Biochemist: Which surface of NEDD8 does this nanobody cover?

Structural biologist: The hydrophobic face of its sheet, a neighbouring loop and the C-terminal tail. All structures and binding effects here are computed predictions, not laboratory measurements.

Biochemist: Here are the sequences, numbered sequentially rather than by an antibody scheme.

NEDD8: MLIKVRTLTGKEIELDIESDYKVSQIKEKVEEKEGIPPVQQRLIYGGKQMVDDKTASEYQLEGGATLHLVLALRGGC

Starting nanobody: QVQLQESGGGLVQAGGSLRLSCAASGSSFRILYMGWYRQAPGKQRELVAAIFLDGFIAYANSVKGRFTISRDNAANTVYLQMNSLKPEDTAVYYCNVDVSTRSRKIEEYWGQGTQVTVSS

Computed backbone of the complex, before any changes:
Amino acid sequence: MLIKVRTLTGKEIELDIESDYKVSQIKEKVEEKEGIPPVQQRLIYGGKQMVDDKTASEYQLEGGATLHLVLALRGGC
Amino acid sequence: QVQLQESGGGLVQAGGSLRLSCAASGSSFRILYMGWYRQAPGKQRELVAAIFLDGFIAYANSVKGRFTISRDNAANTVYLQMNSLKPEDTAVYYCNVDVSTRSRKIEEYWGQGTQVTVSS
């Protein structure tokens, strides 16, 4: 299925994923396109911060879904 | 470089309202994202509400319809209006921002946290 990841600057990247992909695998696909290490990625969908061990199907992702990428750069925590 | 000042927390009875504020200050920056997270004792931090530079707004399902996030770009301030508060909303609330600096670097900042306690 094709999904979009929208970055903080408004850029949308398109990913082809499977419903059994873990969120960690989605973050690796983002790294391949944007160069951002998965540990620095926070993905938001459906009002939730997505958890690495959960799958795309657990968040009910469907083709055309848009995830929002926020950077977790470990400042101030 | 950037400092966050949270305010507006406190003790309130169930059904009451509070308004949280998070003011960002510092040298030259542009706010790309502002969010509110909360953490109750013994639980993991969770997203409450977020507002993005492009105007997209996200709410946790548990607060949708009761909480409203807004921003004042001139004041570099984000607000969280919390209505119809429930004891389950009791937590420390944290402001989180991603900013773009003059050098085009993205930096993340967290506020110190503000306690919200909702009594029954």
């Amino acid at each position: 299925m094709l999904i979009k990841v929208r970055t903080l600057t408004g850029k949308e990247i398109e990913l082809d994923i499977e419903s059994d992909y873990k969120v960690s695998q989605i973050k690796e696909k983002v790294e391949e396109k944007e160069g951002i290490p998965p540990v620095q990625q926070r993905l938001i969908y459906g009002g939730k911060q997505m958890v690495d061990d959960k799958t795309a199907s657990e968040y009910q992702l469907e083709g055309g879904a848009t995830l929002h990428l926020v950077l977790a750069l470990r400042g101030g925590c | 470089q950037v400092q966050l000042q949270e305010s507006g927390g406190g003790l309130v009875q169930a059904g009451g309202s509070l308004r949280l504020s998070c003011a960002a200050s510092g040298s030259s920056f542009r706010i790309l994202y502002m969010g509110w997270y909360r953490q109750a004792p013994g639980k993991q931090r969770e997203l409450v509400a977020a507002i993005f530079l492009d105007g997209f707004i996200a709410y946790a399902n548990s607060v949708k319809g009761r909480f409203t996030i807004s921003r004042d770009n001139a004041a570099n301030t984000v607000y969280l209006q919390m209505n119809s508060l429930k004891p389950e909303d009791t937590a420390v609330y944290y402001c989180n921002v991603d900013v773009s600096t003059r050098s085009r670097k993205i930096e993340e900042y967290w506020g110190q946290g503000t306690q919200v306690t909702v009594s029954s």

The first design combines Y33G in CDR1, A58K in CDR2 and I106Y in CDR3. What happens?

Structural biologist: It is predicted to weaken binding greatly, with no reliable placement of the nanobody. Y33 rests against NEDD8's L8, I44 and V70, I106 against its L8, L71 and L73, and A58 only grazes its I44. Glycine probably leaves a hollow, but the substitutions can't be judged separately.

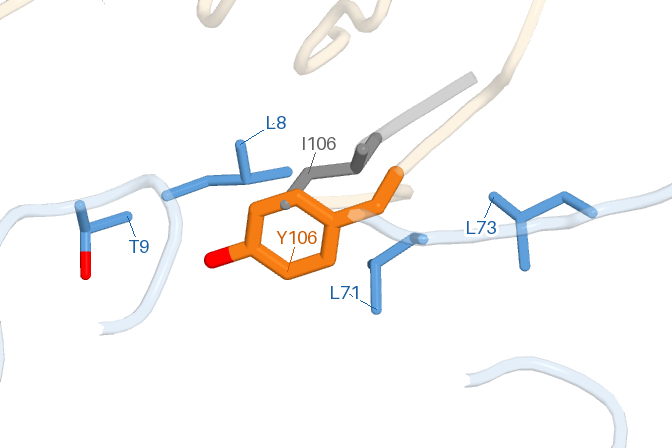
I106Y laid onto the earlier pose near L8, L71 and L73, with the old side chain gray, the new orange and target residues blue. Each close-up shows one of several predicted models, with close polar atoms joined by dashes; some don't hold up in repeat predictions, and the text doesn't count them.

Biochemist: What about D98E, I106V and E108R, all in CDR3?

Structural biologist: Together they are predicted to weaken binding sharply, leaving the pose uncertain. D98 normally hydrogen-bonds to the target's L71 backbone, and E108 forms a salt bridge with its R42. Arginine would plausibly turn that attraction into repulsion.

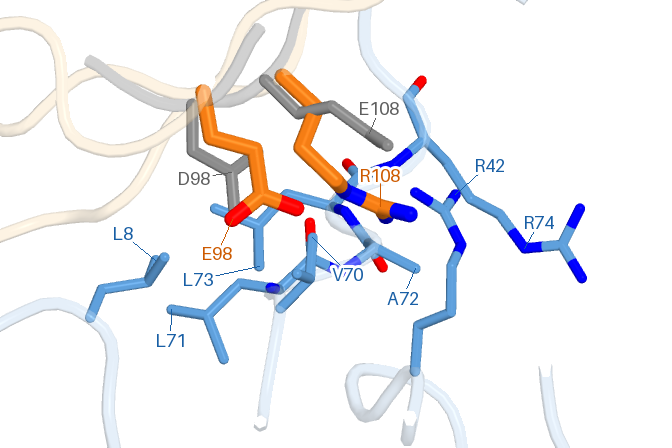
E108R and D98E on the earlier pose, near R42, L71 and L73.

Biochemist: And F52Q in CDR2, with I106W and E108I?

Structural biologist: This design is also predicted to weaken binding greatly, and no dependable complex emerges. Glutamine removes a ring lying against NEDD8's L8, H68 and V70, while isoleucine cannot pair with its R42. Either could matter.

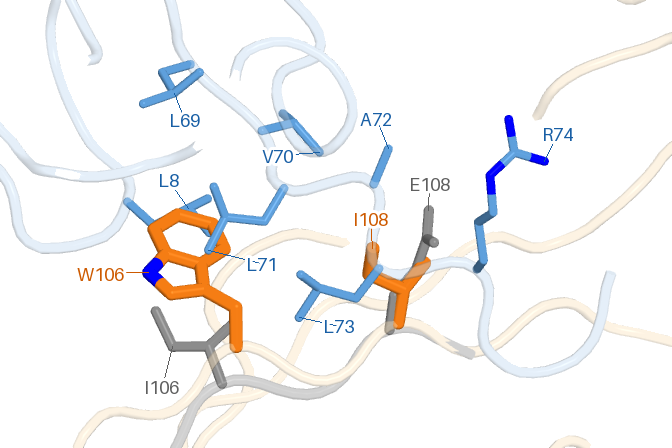
E108I and I106W on the earlier pose, beside L8, L71 and L73.

Biochemist: How do F56G in CDR2, and D98M and Y109F in CDR3, fare?

Structural biologist: They are predicted to weaken binding severely, with no settled pose. Glycine gives up F56's contact with target H68, and methionine lacks D98's hydrogen-bonding oxygens. Y109 only skims target G75, so it seems a less likely cause.

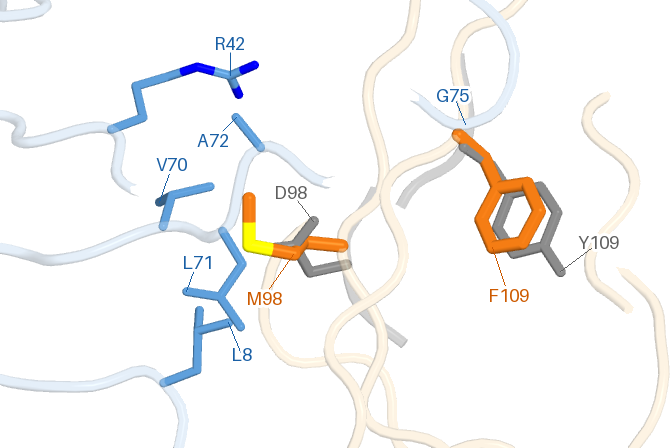
D98M and Y109F on the earlier pose, near L71 and G75.

Biochemist: What does D98L do alone?

Structural biologist: It is predicted to weaken binding greatly, leaving the docking unresolved. Leucine might seem suited to NEDD8's L8 and L71, which D98 touches, but its side chain cannot hydrogen-bond to the L71 backbone. That polar link probably matters.

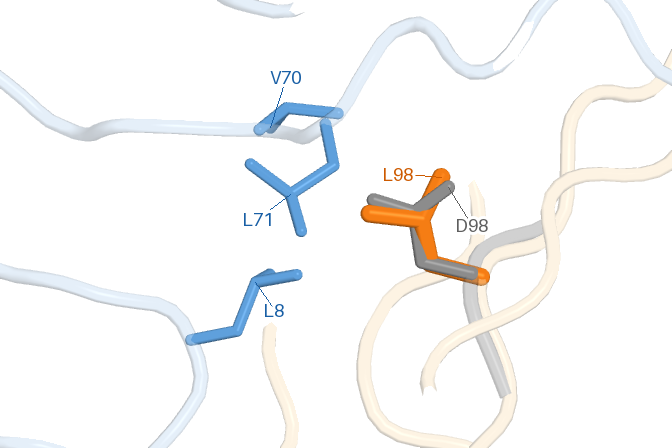
D98L on the earlier pose, beside L8, V70 and L71.

Biochemist: Next is L32W in CDR1, with F56S and E108W.

Structural biologist: The set is predicted to weaken binding drastically, without a trustworthy pose. Tryptophan may crowd the spot where L32 meets target L8. Serine offers target H68 less surface, and the acid facing target R42 disappears.

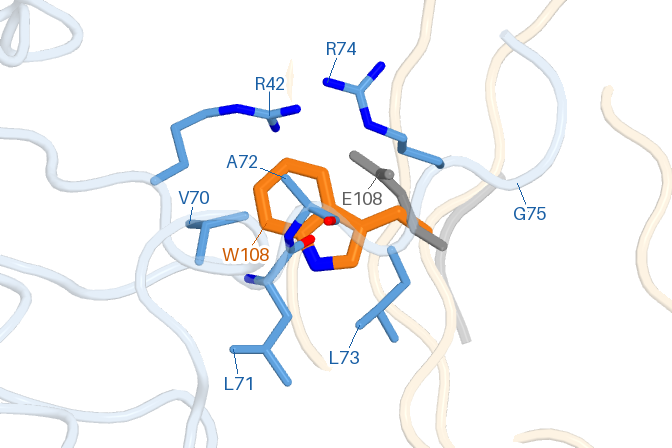
E108W on the earlier pose, near R42, L73 and R74.

Biochemist: And D98Q?

Structural biologist: That substitution is predicted to strengthen binding, and it becomes the running best. Glutamine keeps the contacts with NEDD8's L8 and L71, including the backbone hydrogen bond. Elsewhere, N96 loses its hydrogen bond to target R42 and E108 leaves target A72, so contacts don't explain the gain. A neutral amide may be easier than a charge to bury among leucines.

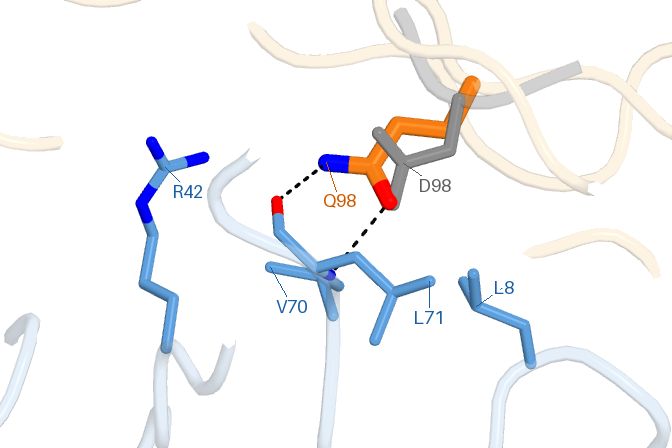
D98Q with L8, R42, V70 and L71.

Biochemist: From there, what about Q98E, S100R and I106L in CDR3?

Structural biologist: They are predicted to weaken binding greatly, and the pose becomes doubtful. Glutamate restores a charge beside target L8 and L71, and leucine reshapes the side chain meeting that same pair. S100 has no lasting target contact. The culprit is unclear.

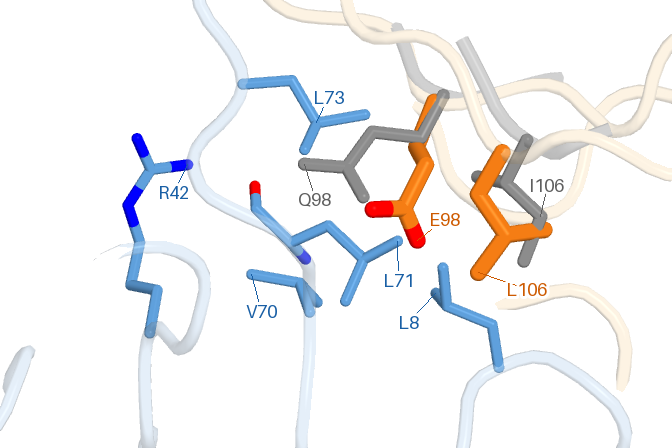
Q98E and I106L on the earlier pose, near L8 and L71.

Biochemist: How about L53I and Y59E in CDR2, with E107D in CDR3?

Structural biologist: This combination is predicted to strengthen binding and is carried forward. All sit at the rim: I53 now brushes NEDD8's L8, E59 grazes its G46 as well as G47, and D107 still skims its L73. Nanobody E108 gains a hydrogen bond to the target's R74 backbone, which may help, though no single substitution can be credited.

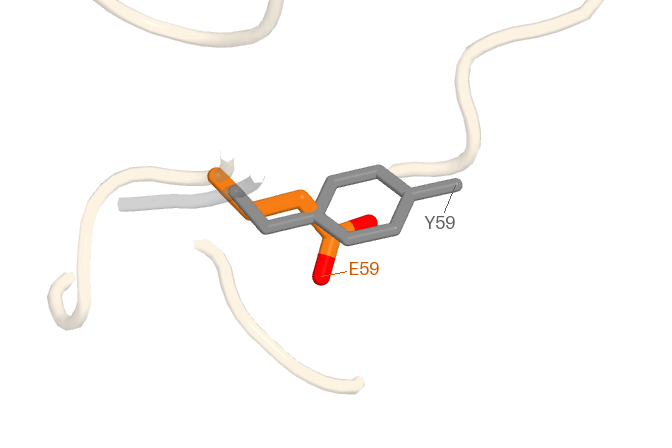
Y59E, with no target residue close enough to be drawn.

Biochemist: Then F56E, with T101S and K105G in CDR3?

Structural biologist: These are predicted to strengthen binding, giving a new running best. E56 keeps phenylalanine's contact with target H68 and adds a hydrogen bond; nearby target R6 may also favor an acid. Positions 101 and 105 stay off the interface. Nanobody D107 gains a salt bridge with target R74, I53 reaches T9, and F52 trades L8 for I44, while Q98 also leaves L8. The gain belongs to the whole set.

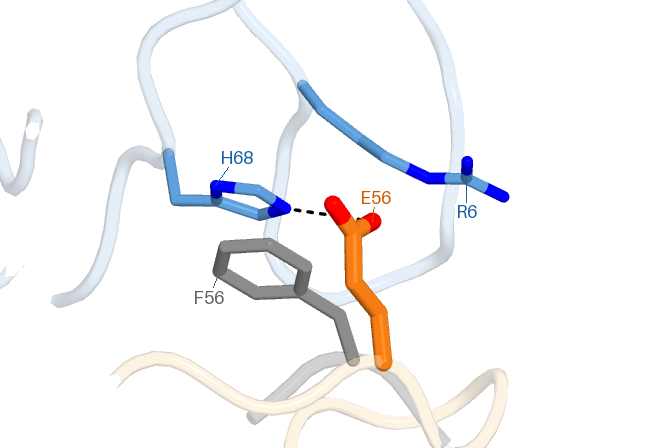
F56E beside R6 and H68.

Biochemist: What follows from E56Y, E59S and Q98W?

Structural biologist: They are predicted to weaken binding greatly. Y56 and S59 hydrogen-bond to NEDD8's G47 backbone, and W98 spreads over its L8, V70, L71 and A72. But the hydrogen bonds from 56 to H68 and 98 to L71 vanish, the pose shifts, and nanobody Y33 leaves target I44. The new contacts apparently don't compensate.

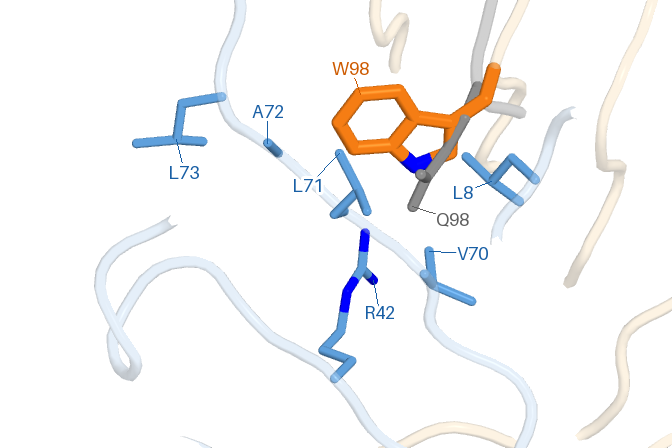
Q98W among L8, V70, L71 and A72.

Biochemist: And I106K by itself?

Structural biologist: It is predicted to weaken binding substantially. Isoleucine nestles against target L8 and L71, whereas lysine holds no stable contact, presumably because its charge prefers water. Nanobody Y33 also loses target I44.

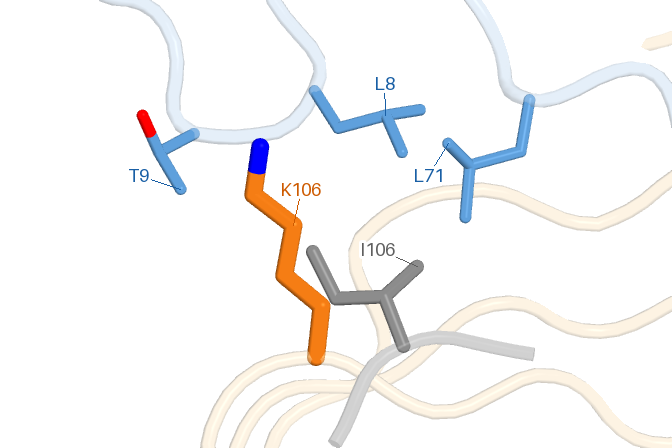
I106K near L8, T9 and L71.

Biochemist: Consider Y33K, F52H and E108T.

Structural biologist: That design is predicted to weaken binding severely, with no credible docking. The rings covering NEDD8's I44 and V70 give way to more polar groups, and threonine cannot replace E108's salt bridge with its R42. Any of these could contribute.

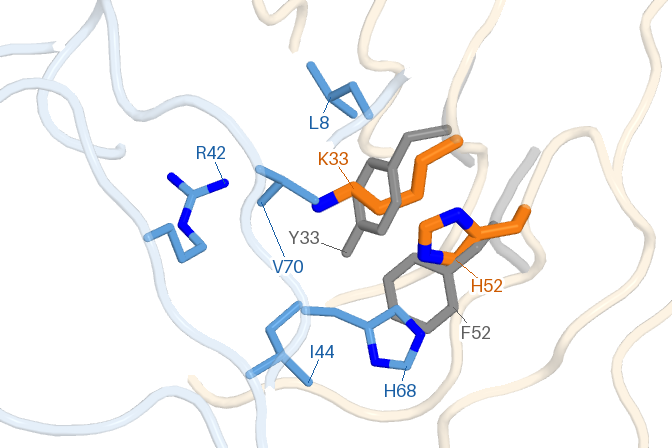
F52H and Y33K on the earlier pose, facing L8, I44, H68 and V70.

Biochemist: What about I106G?

Structural biologist: Removing that side chain is predicted to weaken binding greatly. Glycine only brushes target L71 and L73, and the neighbouring D107 and E108 lose a salt bridge and a hydrogen bond to target R74. Taken with lysine, this suggests that hydrophobic bulk here steadies CDR3 against the tail.

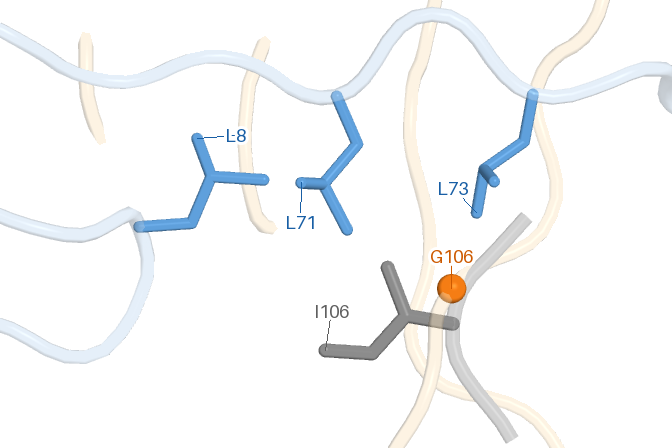
I106G near L8, L71 and L73.

Biochemist: And I53V, E56M and E59L in CDR2?

Structural biologist: Jointly they are predicted to weaken binding sharply. Valine loses target T9, methionine touches target H68 without the hydrogen bond, and leucine merely grazes target G47. D107's salt bridge with NEDD8's R74 also goes. This rim may prefer polar groups at 56 and 59.

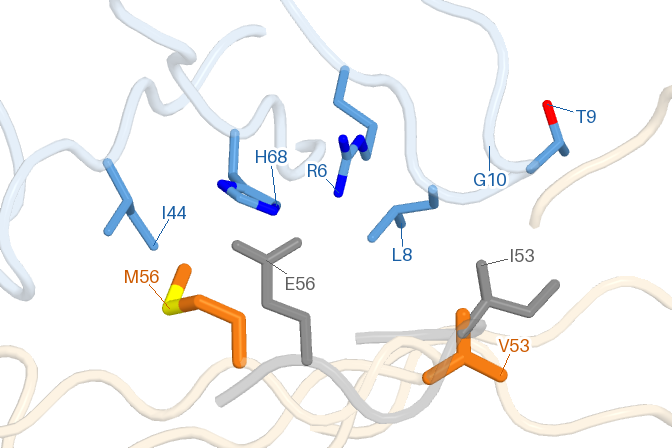
E56M and I53V near R6, T9 and H68.

Biochemist: What does N96M, at the base of CDR3, do?

Structural biologist: It is predicted to weaken binding greatly, leaving no convincing pose. N96 now makes only glancing contact with target R42, which hardly explains so large an effect. Methionine may crowd that arginine or disturb the loop.

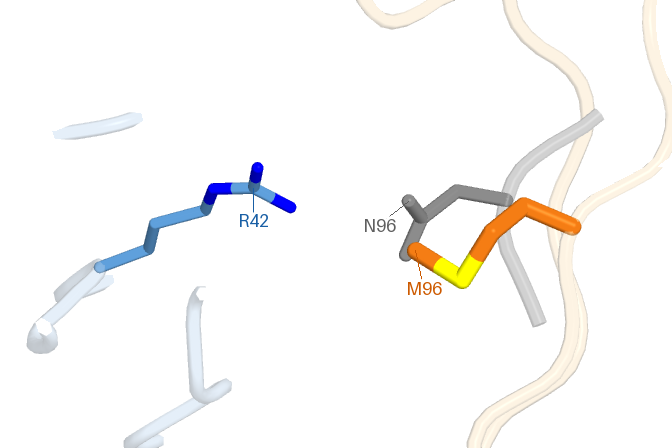
N96M on the earlier pose, beside R42.

Biochemist: And Y33N?

Structural biologist: This too is predicted to weaken binding greatly, with the pose undetermined. Small, polar asparagine probably cannot cover NEDD8's L8, I44 and V70 as tyrosine's ring does. Here the loss traces to position 33 alone.

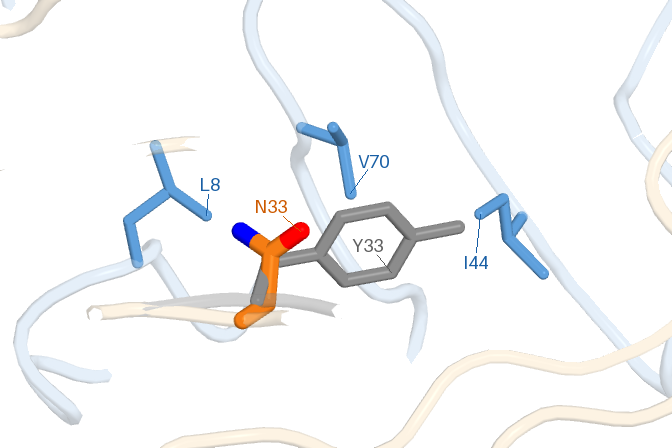
Y33N on the earlier pose, facing L8, I44 and V70.

Biochemist: What about I53R, E56K and E59D?

Structural biologist: They are predicted to weaken binding, though less drastically. R53 adds a hydrogen bond to the target's T9 backbone, and D59 still skims its G47. However, K56 loses the hydrogen bond to target H68, and nanobody F52 slips off target I44 and V70. The added positive charges may sit poorly near target R6.

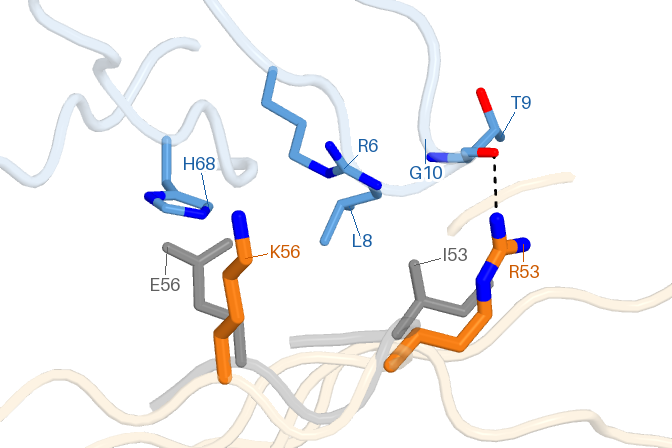
I53R and E56K near R6, T9 and H68.

Biochemist: Which design is best overall?

Structural biologist: The one carrying L53I, F56E, Y59E, D98Q, T101S, K105G and E107D. Relative to the start, it is predicted to strengthen binding greatly, with a confidently modelled interface.

Final nanobody: QVQLQESGGGLVQAGGSLRLSCAASGSSFRILYMGWYRQAPGKQRELVAAIFIDGEIAEANSVKGRFTISRDNAANTVYLQMNSLKPEDTAVYYCNVQVSSRSRGIDEYWGQGTQVTVSS

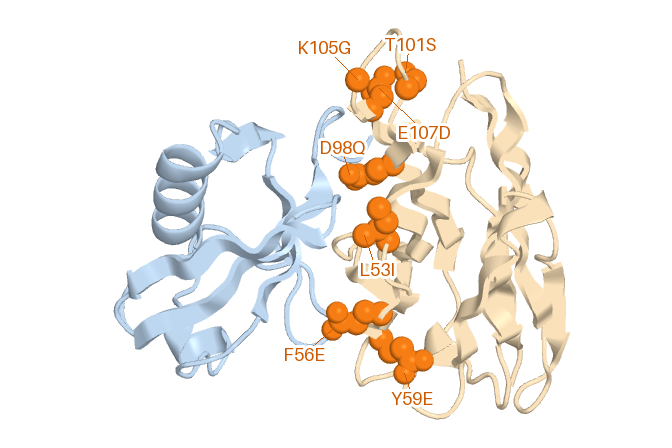
The final complex, with NEDD8 pale blue, the nanobody pale orange and the substituted side chains as orange spheres.

Biochemist: So what does NEDD8 want from a binder?

Structural biologist: The predictions favor a hydrophobic centre with an acidic rim. Aromatic nanobody residues Y33 and F52 cover the target's I44 and V70, helped by L32 on L8 and framework L47 on I44. I106 supplies nonpolar bulk against target L8 and L71, while Q98 offers a neutral hydrogen-bonding group to the L71 backbone.

Around them, nanobody D54, E56, D107 and E108 meet target R6, H68, R74 and R42 respectively, although these acids are never tested singly.

The clearest things to avoid are a small polar residue at 33, lysine or glycine at 106, leucine at 98 and methionine at 96. Less certainly, the predictions also disfavor positive charge facing the target's arginines, and hydrophobic bulk gained at the cost of a hydrogen bond.